# Antibody substitutions against a putative Bacteroidota DNA-binding protein

The target is a putative DNA-binding protein from Bacteroidota, possibly a single domain of it. The site is a largely helical surface mixing hydrophobic and charged side chains. The binder is an antibody Fv, numbered sequentially along each chain.

Target sequence: MSQKVIHRIVRLDFLIRTKSTGTPKQLAKKLAISERTLYIYIAFLKQLGAVIRYCRSRNCYYYEEEGYFICGFVKSGVS

Starting design: VH: QVQLQQSGPELEKPGASVKISCKASGYTFTSYIDNWVKQSHGKSLEWIGLIVDFLGYTSYNQKFRGKATLTVDKSSSTAYMDLLSLTSEDSAVYFCARESDLTDKDDYWGSGTPVTVSS VL: DIELTQSPAIMSASPGEKVTMTCSASSSDSYLHWYQQKSGTSPKRWIYDASNLASGVPGRFSGSGSGNSYSLTISSVEAEDDATYYCQQGSQVPYTFGSGTKVEIK

The predicted pose of the binder on its target:
Amino acid sequence: MSQKVIHRIVRLDFLIRTKSTGTPKQLAKKLAISERTLYIYIAFLKQLGAVIRYCRSRNCYYYEEEGYFICGFVKSGVS
Amino acid sequence: QVQLQQSGPELEKPGASVKISCKASGYTFTSYIDNWVKQSHGKSLEWIGLIVDFLGYTSYNQKFRGKATLTVDKSSSTAYMDLLSLTSEDSAVYFCARESDLTDKDDYWGSGTPVTVSS
Amino acid sequence: DIELTQSPAIMSASPGEKVTMTCSASSSDSYLHWYQQKSGTSPKRWIYDASNLASGVPGRFSGSGSGNSYSLTISSVEAEDDATYYCQQGSQVPYTFGSGTKVEIK
């Protein structure tokens, strides 16, 4: 996974958690990706277990169940 | 210029499996989306599914679940589609189509792989 | 699944004529593209997001529409425009294509 893709998904997670995404078109623009790619990223997070909904009155995505996307190195031998 | 080279025509018996390849050349991007599309003779296009290898993500048209399996070999920049348990209804031309994750402006299609399943 | 209904199925035109074809979607949230497919070739993305021309597409082509109704217009057809044109929605899986409009240039 490229460093840019990881950064975009981490940023997407932040925007969803803070309810600051805007519309799908606005969010895709913020992330510098196509709108098709945005829908793929949303679907990817859902496949990982995130419960994401869209609020039309506030024009944002949000997590209906609180959670975080985490990308990091886990040292072996930690249990 | 992006070029997608697909494997050649397949003639198979009912019940067989085939593996269709789609090799990209001329690419400088590390991120892309590979789509697969079926076109039955003289008919419209059916989307089979897509694979986004850099996410470990696949999405299938429900109609093709259990029929098609999508994979990518990053080292060779080659996408693959396996078709299982072939019937005469699987006879069609199969296309791969690759697009950038950054823009919807263009996509790039292979020339197609004809698959013929005898009766 | 989102159904895309294209009309007409077939049309004939003489060089220089204006042609318009339509694509009707069963859902208003269609992220709509148009493809051109010439006989014996693969499809090519022609118009994306309803109205934006893909690379290398001649300026005589235009797209319009929103919601459930979209159109592709060729302001003055040329012999090279002889092809089948498909609309495609990209907003909901499975992505779907219309049945096509075949344009025959006399």

All structures and binding outcomes here are computed, not measured.

## Round 1

Heavy-chain p.Ser31Thr and p.Leu102Arg together are predicted to be damaging. Originally, Ser31 in CDR-H1 grazes target Ser2 and Val5, while Leu102 in CDR-H3 shares a backbone hydrogen bond with target Ser34. The variant cannot be placed confidently, leaving the cause open, and the starting design stays.

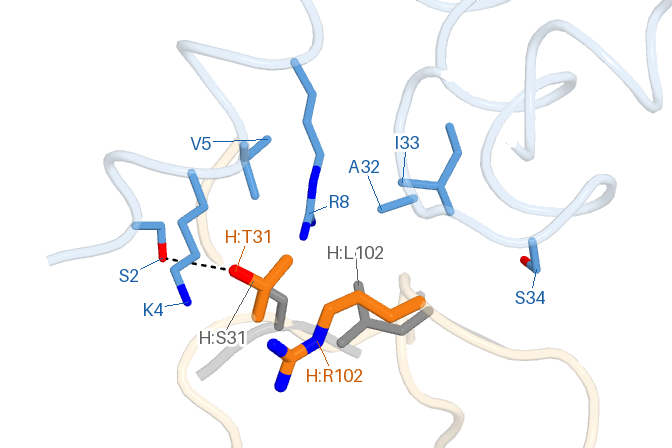
Heavy-chain p.Leu102Arg and p.Ser31Thr with target Val5, Arg8 and Ser34, showing old side chains in gray, new ones in orange and target residues in blue. The close-ups each come from a single predicted structure, whose polar contacts are dashed; some don't hold up in repeat predictions, and the text doesn't count them.

## Round 2

With heavy-chain p.Phe54Tyr and p.Ser100Asn plus light-chain p.Ser91Met, predicted affinity rises. In CDR-H2, Tyr54 retains the contact with target Val5 and adds packing and a hydrogen bond to target Tyr41, plausibly through its new hydroxyl. In CDR-L3, the longer Met91 reaches target Tyr39, where serine had no steady partner. Heavy-chain position 100 remains peripheral. Credit cannot be divided, and all three carry forward.

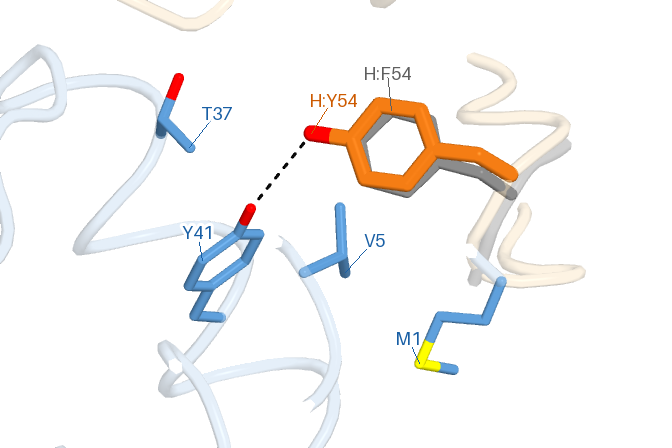
Heavy-chain p.Phe54Tyr with target Val5 and Tyr41.

## Round 3

Heavy-chain p.Tyr57Ser with p.Glu99Asp gives a much poorer predicted binder than the best design so far. Tyr57 in CDR-H2 had covered target Ile40, Ala43, Phe44 and Gln47, and Glu99 in CDR-H3 had formed a salt bridge with target Arg36. No reliable pose emerges, but serine is probably too small to cover that patch. Both are dropped.

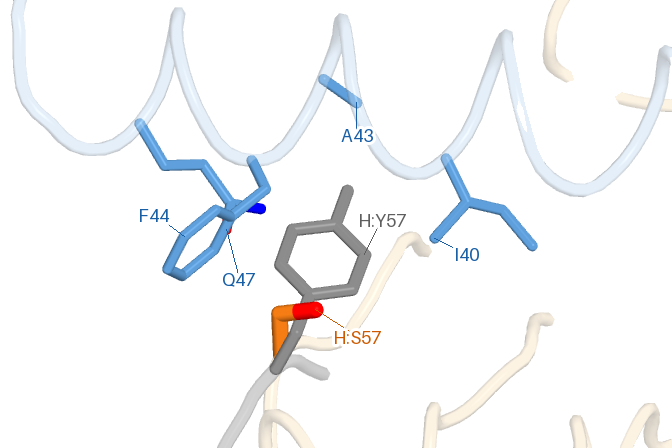
Heavy-chain p.Tyr57Ser with target Ile40, Ala43, Phe44 and Gln47.

## Round 4

Heavy-chain p.Tyr57Phe alone is predicted to be advantageous and is kept. The ring covers the same target residues, suggesting that this mostly nonpolar patch suits an aromatic without a hydroxyl. Elsewhere, heavy-chain Leu55 gains contact with target Ile9, while heavy-chain Leu102 loses its backbone bond to target Ser34.

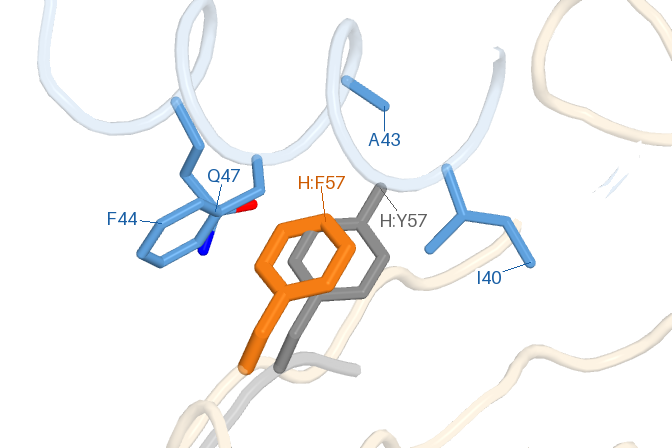
Heavy-chain p.Tyr57Phe with target Ile40, Ala43, Phe44 and Gln47.

## Round 5

After heavy-chain p.Asn35Tyr and p.Asp104Lys, computed binding goes down sharply, and neither is retained. Asn35 in CDR-H1 had only brushed target Arg36, whereas Asp104 in CDR-H3 lay against it and hydrogen-bonded to its backbone and to target Ser34. Added bulk or a positive charge beside arginine could be responsible, though there is no dependable pose to check.

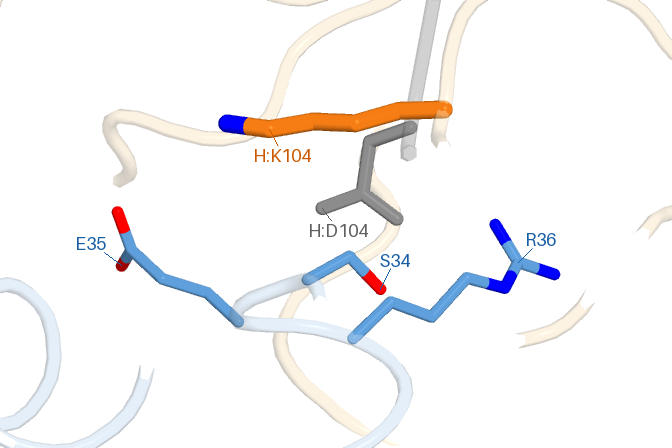
Heavy-chain p.Asp104Lys with target Ser34, Glu35 and Arg36.

## Round 6

For heavy-chain p.Glu99Gln with light-chain p.Tyr95Phe, the predicted effect is strongly positive, and the pair joins the best design so far. Gln99 gives up the salt bridge but still rests against target Arg36. Phe95 in CDR-L3 shifts from that arginine to target Ile40, a natural partner for a nonpolar ring.

The backbones of heavy-chain Thr103 and Asp106 now bond to target Arg36, and that of heavy-chain Asp101 gains a bond to target Ser34, which heavy-chain Asp104 releases. This network may outweigh the salt bridge, although neither substitution is tested alone.

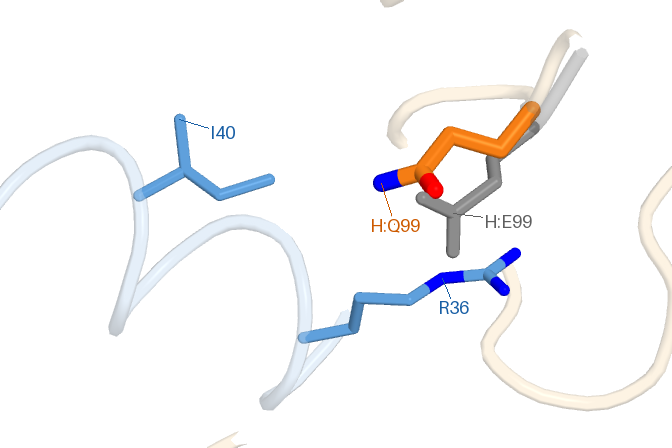
Heavy-chain p.Glu99Gln with target Arg36 and Ile40.

## Round 7

Heavy-chain p.Leu50Phe with light-chain p.Tyr31His is predicted to be very damaging, so both are discarded. Position 50 in CDR-H2 touches target Ile40 either way. In CDR-L1, His31 keeps target Glu35 and Tyr39 but loses tyrosine's packing on target Arg36 and its bond to that residue's backbone, perhaps through shorter reach. New hydrogen bonds to the arginine elsewhere apparently do not compensate.

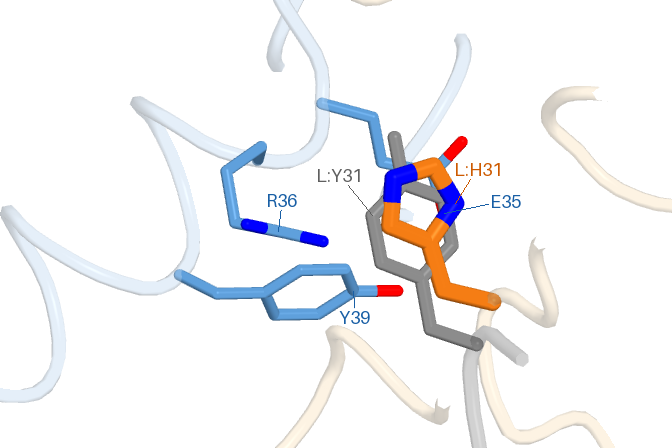
Light-chain p.Tyr31His with target Glu35, Arg36 and Tyr39.

## Round 8

Predicted affinity falls steeply with heavy-chain p.Ile33Lys and p.Phe57Ala plus light-chain p.Asp49Ser. Ile33 in CDR-H1 and Phe57 had both packed against target Ile40, and Asp49 in CDR-L2 had paired with target Lys25. The pose is uncertain, but losing hydrophobic cover and a salt bridge together is a plausible explanation. None is kept.

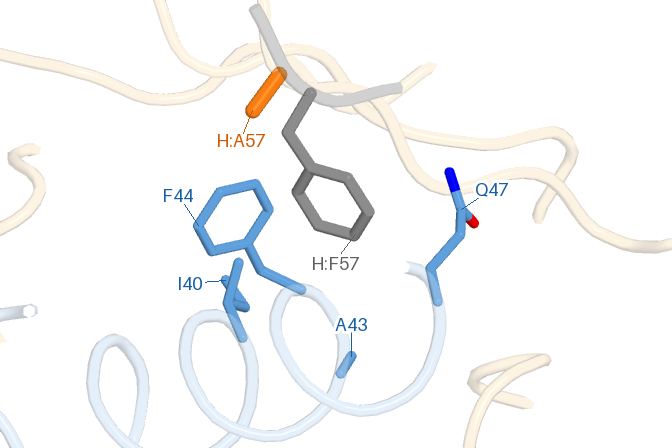
Heavy-chain p.Phe57Ala, with the variant laid onto the earlier design's pose, beside target Ile40, Ala43, Phe44 and Gln47.

## Round 9

Heavy-chain p.Leu50Phe by itself makes a poorer predicted binder and is dropped. It still meets target Ile40, but heavy-chain Phe57 loses that contact and light-chain Val93 loses target Ala43, suggesting crowding. The larger decline in round 7 implies that light-chain His31 adds a penalty there.

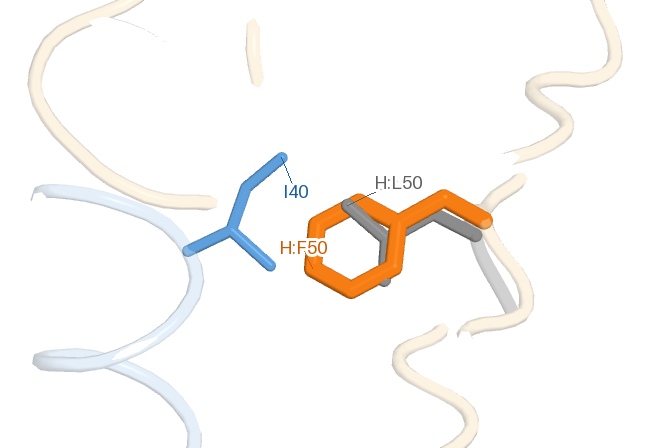
Heavy-chain p.Leu50Phe with target Ile40.

## Round 10

Combining heavy-chain p.Ser59Tyr, p.Gln99Glu and p.Asp104His, computed binding goes down greatly. Position 59 in CDR-H2 remains marginal. Glu99 restores the salt bridge to target Arg36, while His104 loses aspartate's bond to the target Glu35 backbone. The CDR-H3 backbone bonds gained in round 6 disappear, which may explain the result. The best design so far stands.

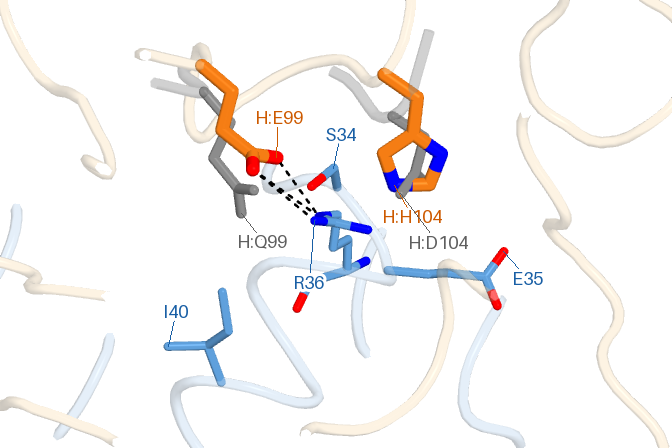
Heavy-chain p.Asp104His and p.Gln99Glu with target Ser34, Glu35 and Arg36.

## Round 11

The predicted effect of heavy-chain p.Thr58Leu is negative, so threonine stays. This CDR-H2 position bonds to target Gln47 through its backbone with either side chain, and the contacts do not explain the decline.

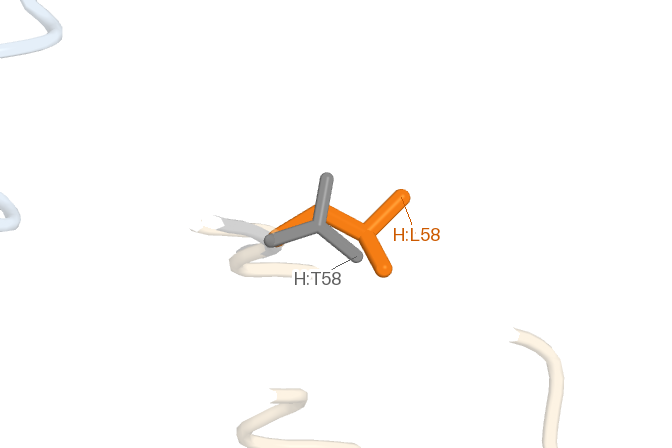
Heavy-chain p.Thr58Leu, with no target residue close enough to be drawn.

## Round 12

Heavy-chain p.Tyr54Phe with p.Asp101Glu is predicted to be damaging and is set aside. Glu101 preserves its backbone bonds while adding a salt bridge to target Arg8 and a hydrogen bond to target Tyr41. However, Phe54 leaves target Val5 and Tyr41 for Ser2, and heavy-chain Leu55 also loses Tyr41. The lost contacts seem to outweigh the new ones.

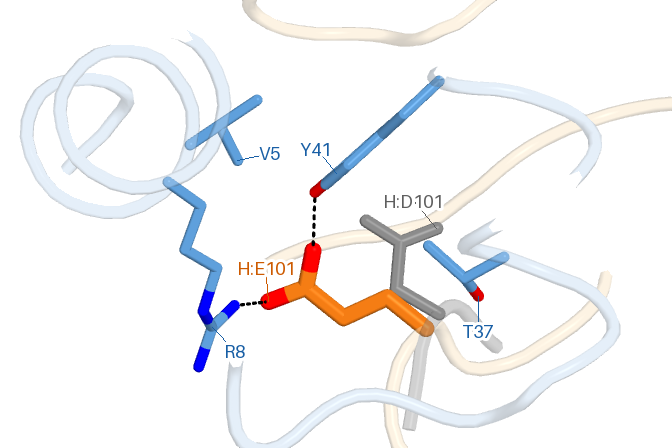
Heavy-chain p.Asp101Glu with target Arg8, Thr37 and Tyr41.

## Round 13

With heavy-chain p.Leu102Gly and p.Asp106Glu plus light-chain p.Asp49Glu, predicted affinity falls markedly, and none carries forward. Position 102 stays peripheral, though glycine may loosen CDR-H3. Glu106 loses the backbone bond to target Arg36. Light-chain Glu49 loses the salt bridge to target Lys25 yet remains near the like-charged target Glu35. Preserving charge does not preserve these contacts.

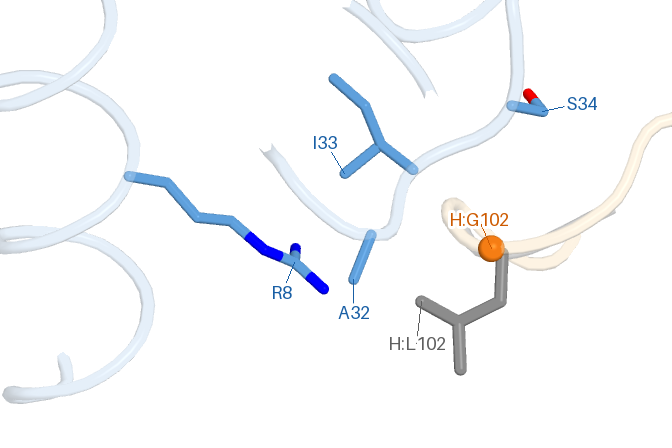
Heavy-chain p.Leu102Gly with target Arg8, Ala32, Ile33 and Ser34.

## Round 14

Heavy-chain p.Leu55Phe and p.Leu102Thr yield a far poorer predicted binder and are not kept. Leu55 in CDR-H2 had nestled among target Met1, Ile9, Tyr41 and Phe44, whereas Phe55 touches Val5 and Phe44. Heavy-chain Tyr54 also stops packing on target Tyr41, suggesting that the new ring fits badly. Thr102 makes only glancing contacts, like leucine, but some CDR-H3 backbone bonds disappear.

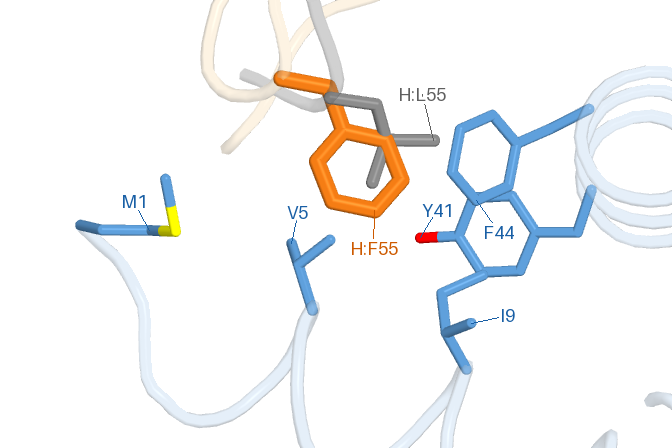
Heavy-chain p.Leu55Phe with target Met1, Val5, Ile9, Tyr41 and Phe44.

## Round 15

Pairing heavy-chain p.Leu55Phe with p.Gln99Asp, computed binding goes down substantially, and both are dropped. Phe55 keeps target Ile9 this time, but neither it nor heavy-chain Tyr54 holds target Tyr41. Asp99 forms a salt bridge with target Arg36 without rescuing the design. The repeated disruption at Tyr41 points toward Phe55, though it is never isolated.

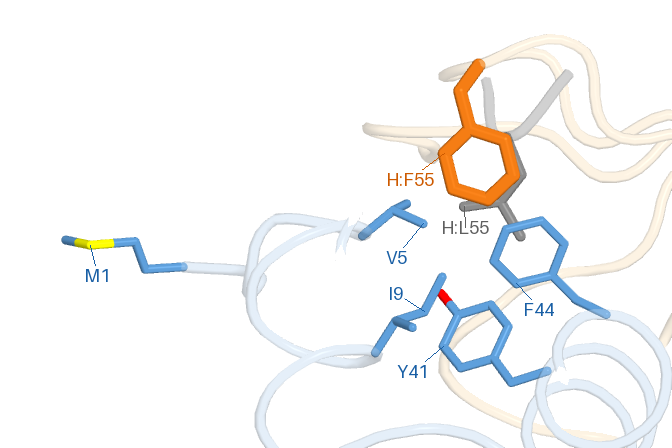
Heavy-chain p.Leu55Phe with target Met1, Val5, Ile9, Tyr41 and Phe44.

## What the predictions favor

The best design overall comes from round 6, a far better predicted binder than the start, with a confidently modelled interface. It carries heavy-chain p.Phe54Tyr, p.Tyr57Phe, p.Glu99Gln and p.Ser100Asn, and light-chain p.Ser91Met and p.Tyr95Phe.

Final design: VH: QVQLQQSGPELEKPGASVKISCKASGYTFTSYIDNWVKQSHGKSLEWIGLIVDYLGFTSYNQKFRGKATLTVDKSSSTAYMDLLSLTSEDSAVYFCARQNDLTDKDDYWGSGTPVTVSS VL: DIELTQSPAIMSASPGEKVTMTCSASSSDSYLHWYQQKSGTSPKRWIYDASNLASGVPGRFSGSGSGNSYSLTISSVEAEDDATYYCQQGMQVPFTFGSGTKVEIK

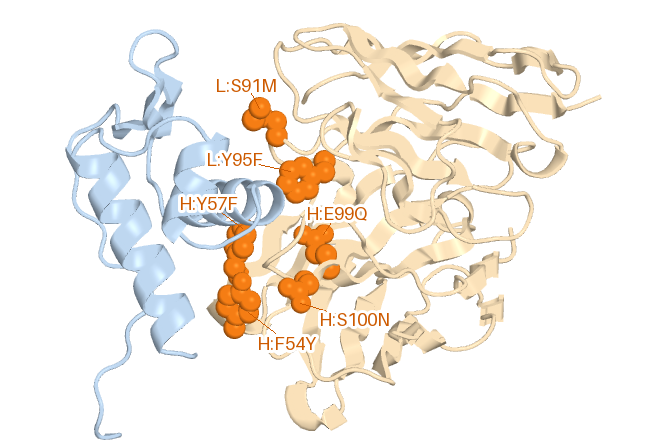
The final complex, with the target pale blue, the binder pale orange and side chains that differ from the start as orange spheres.

The predictions favor fitted hydrophobic cover around target Ile40 and Phe44, from heavy-chain Ile33, Leu50, Leu55 and Phe57 and light-chain Phe95. Target Tyr41 suits a hydrogen-bonding aromatic at heavy-chain 54, while light-chain Tyr31 and Met91 cover target Tyr39.

Around target Ser34 to Thr37, they favor CDR-H3 backbone bonding, with neutral glutamine at heavy-chain 99 and aspartates at 101, 104 and 106. Heavy-chain Asp107 pairs with target Arg36, and light-chain Asp29 and Asp49 with target Arg56 and Lys25.

They disfavor phenylalanine at heavy-chain 50 and, judging from combined substitutions, phenylalanine at 55, small residues at 57 and salt bridges gained at the expense of surrounding packing or backbone bonds.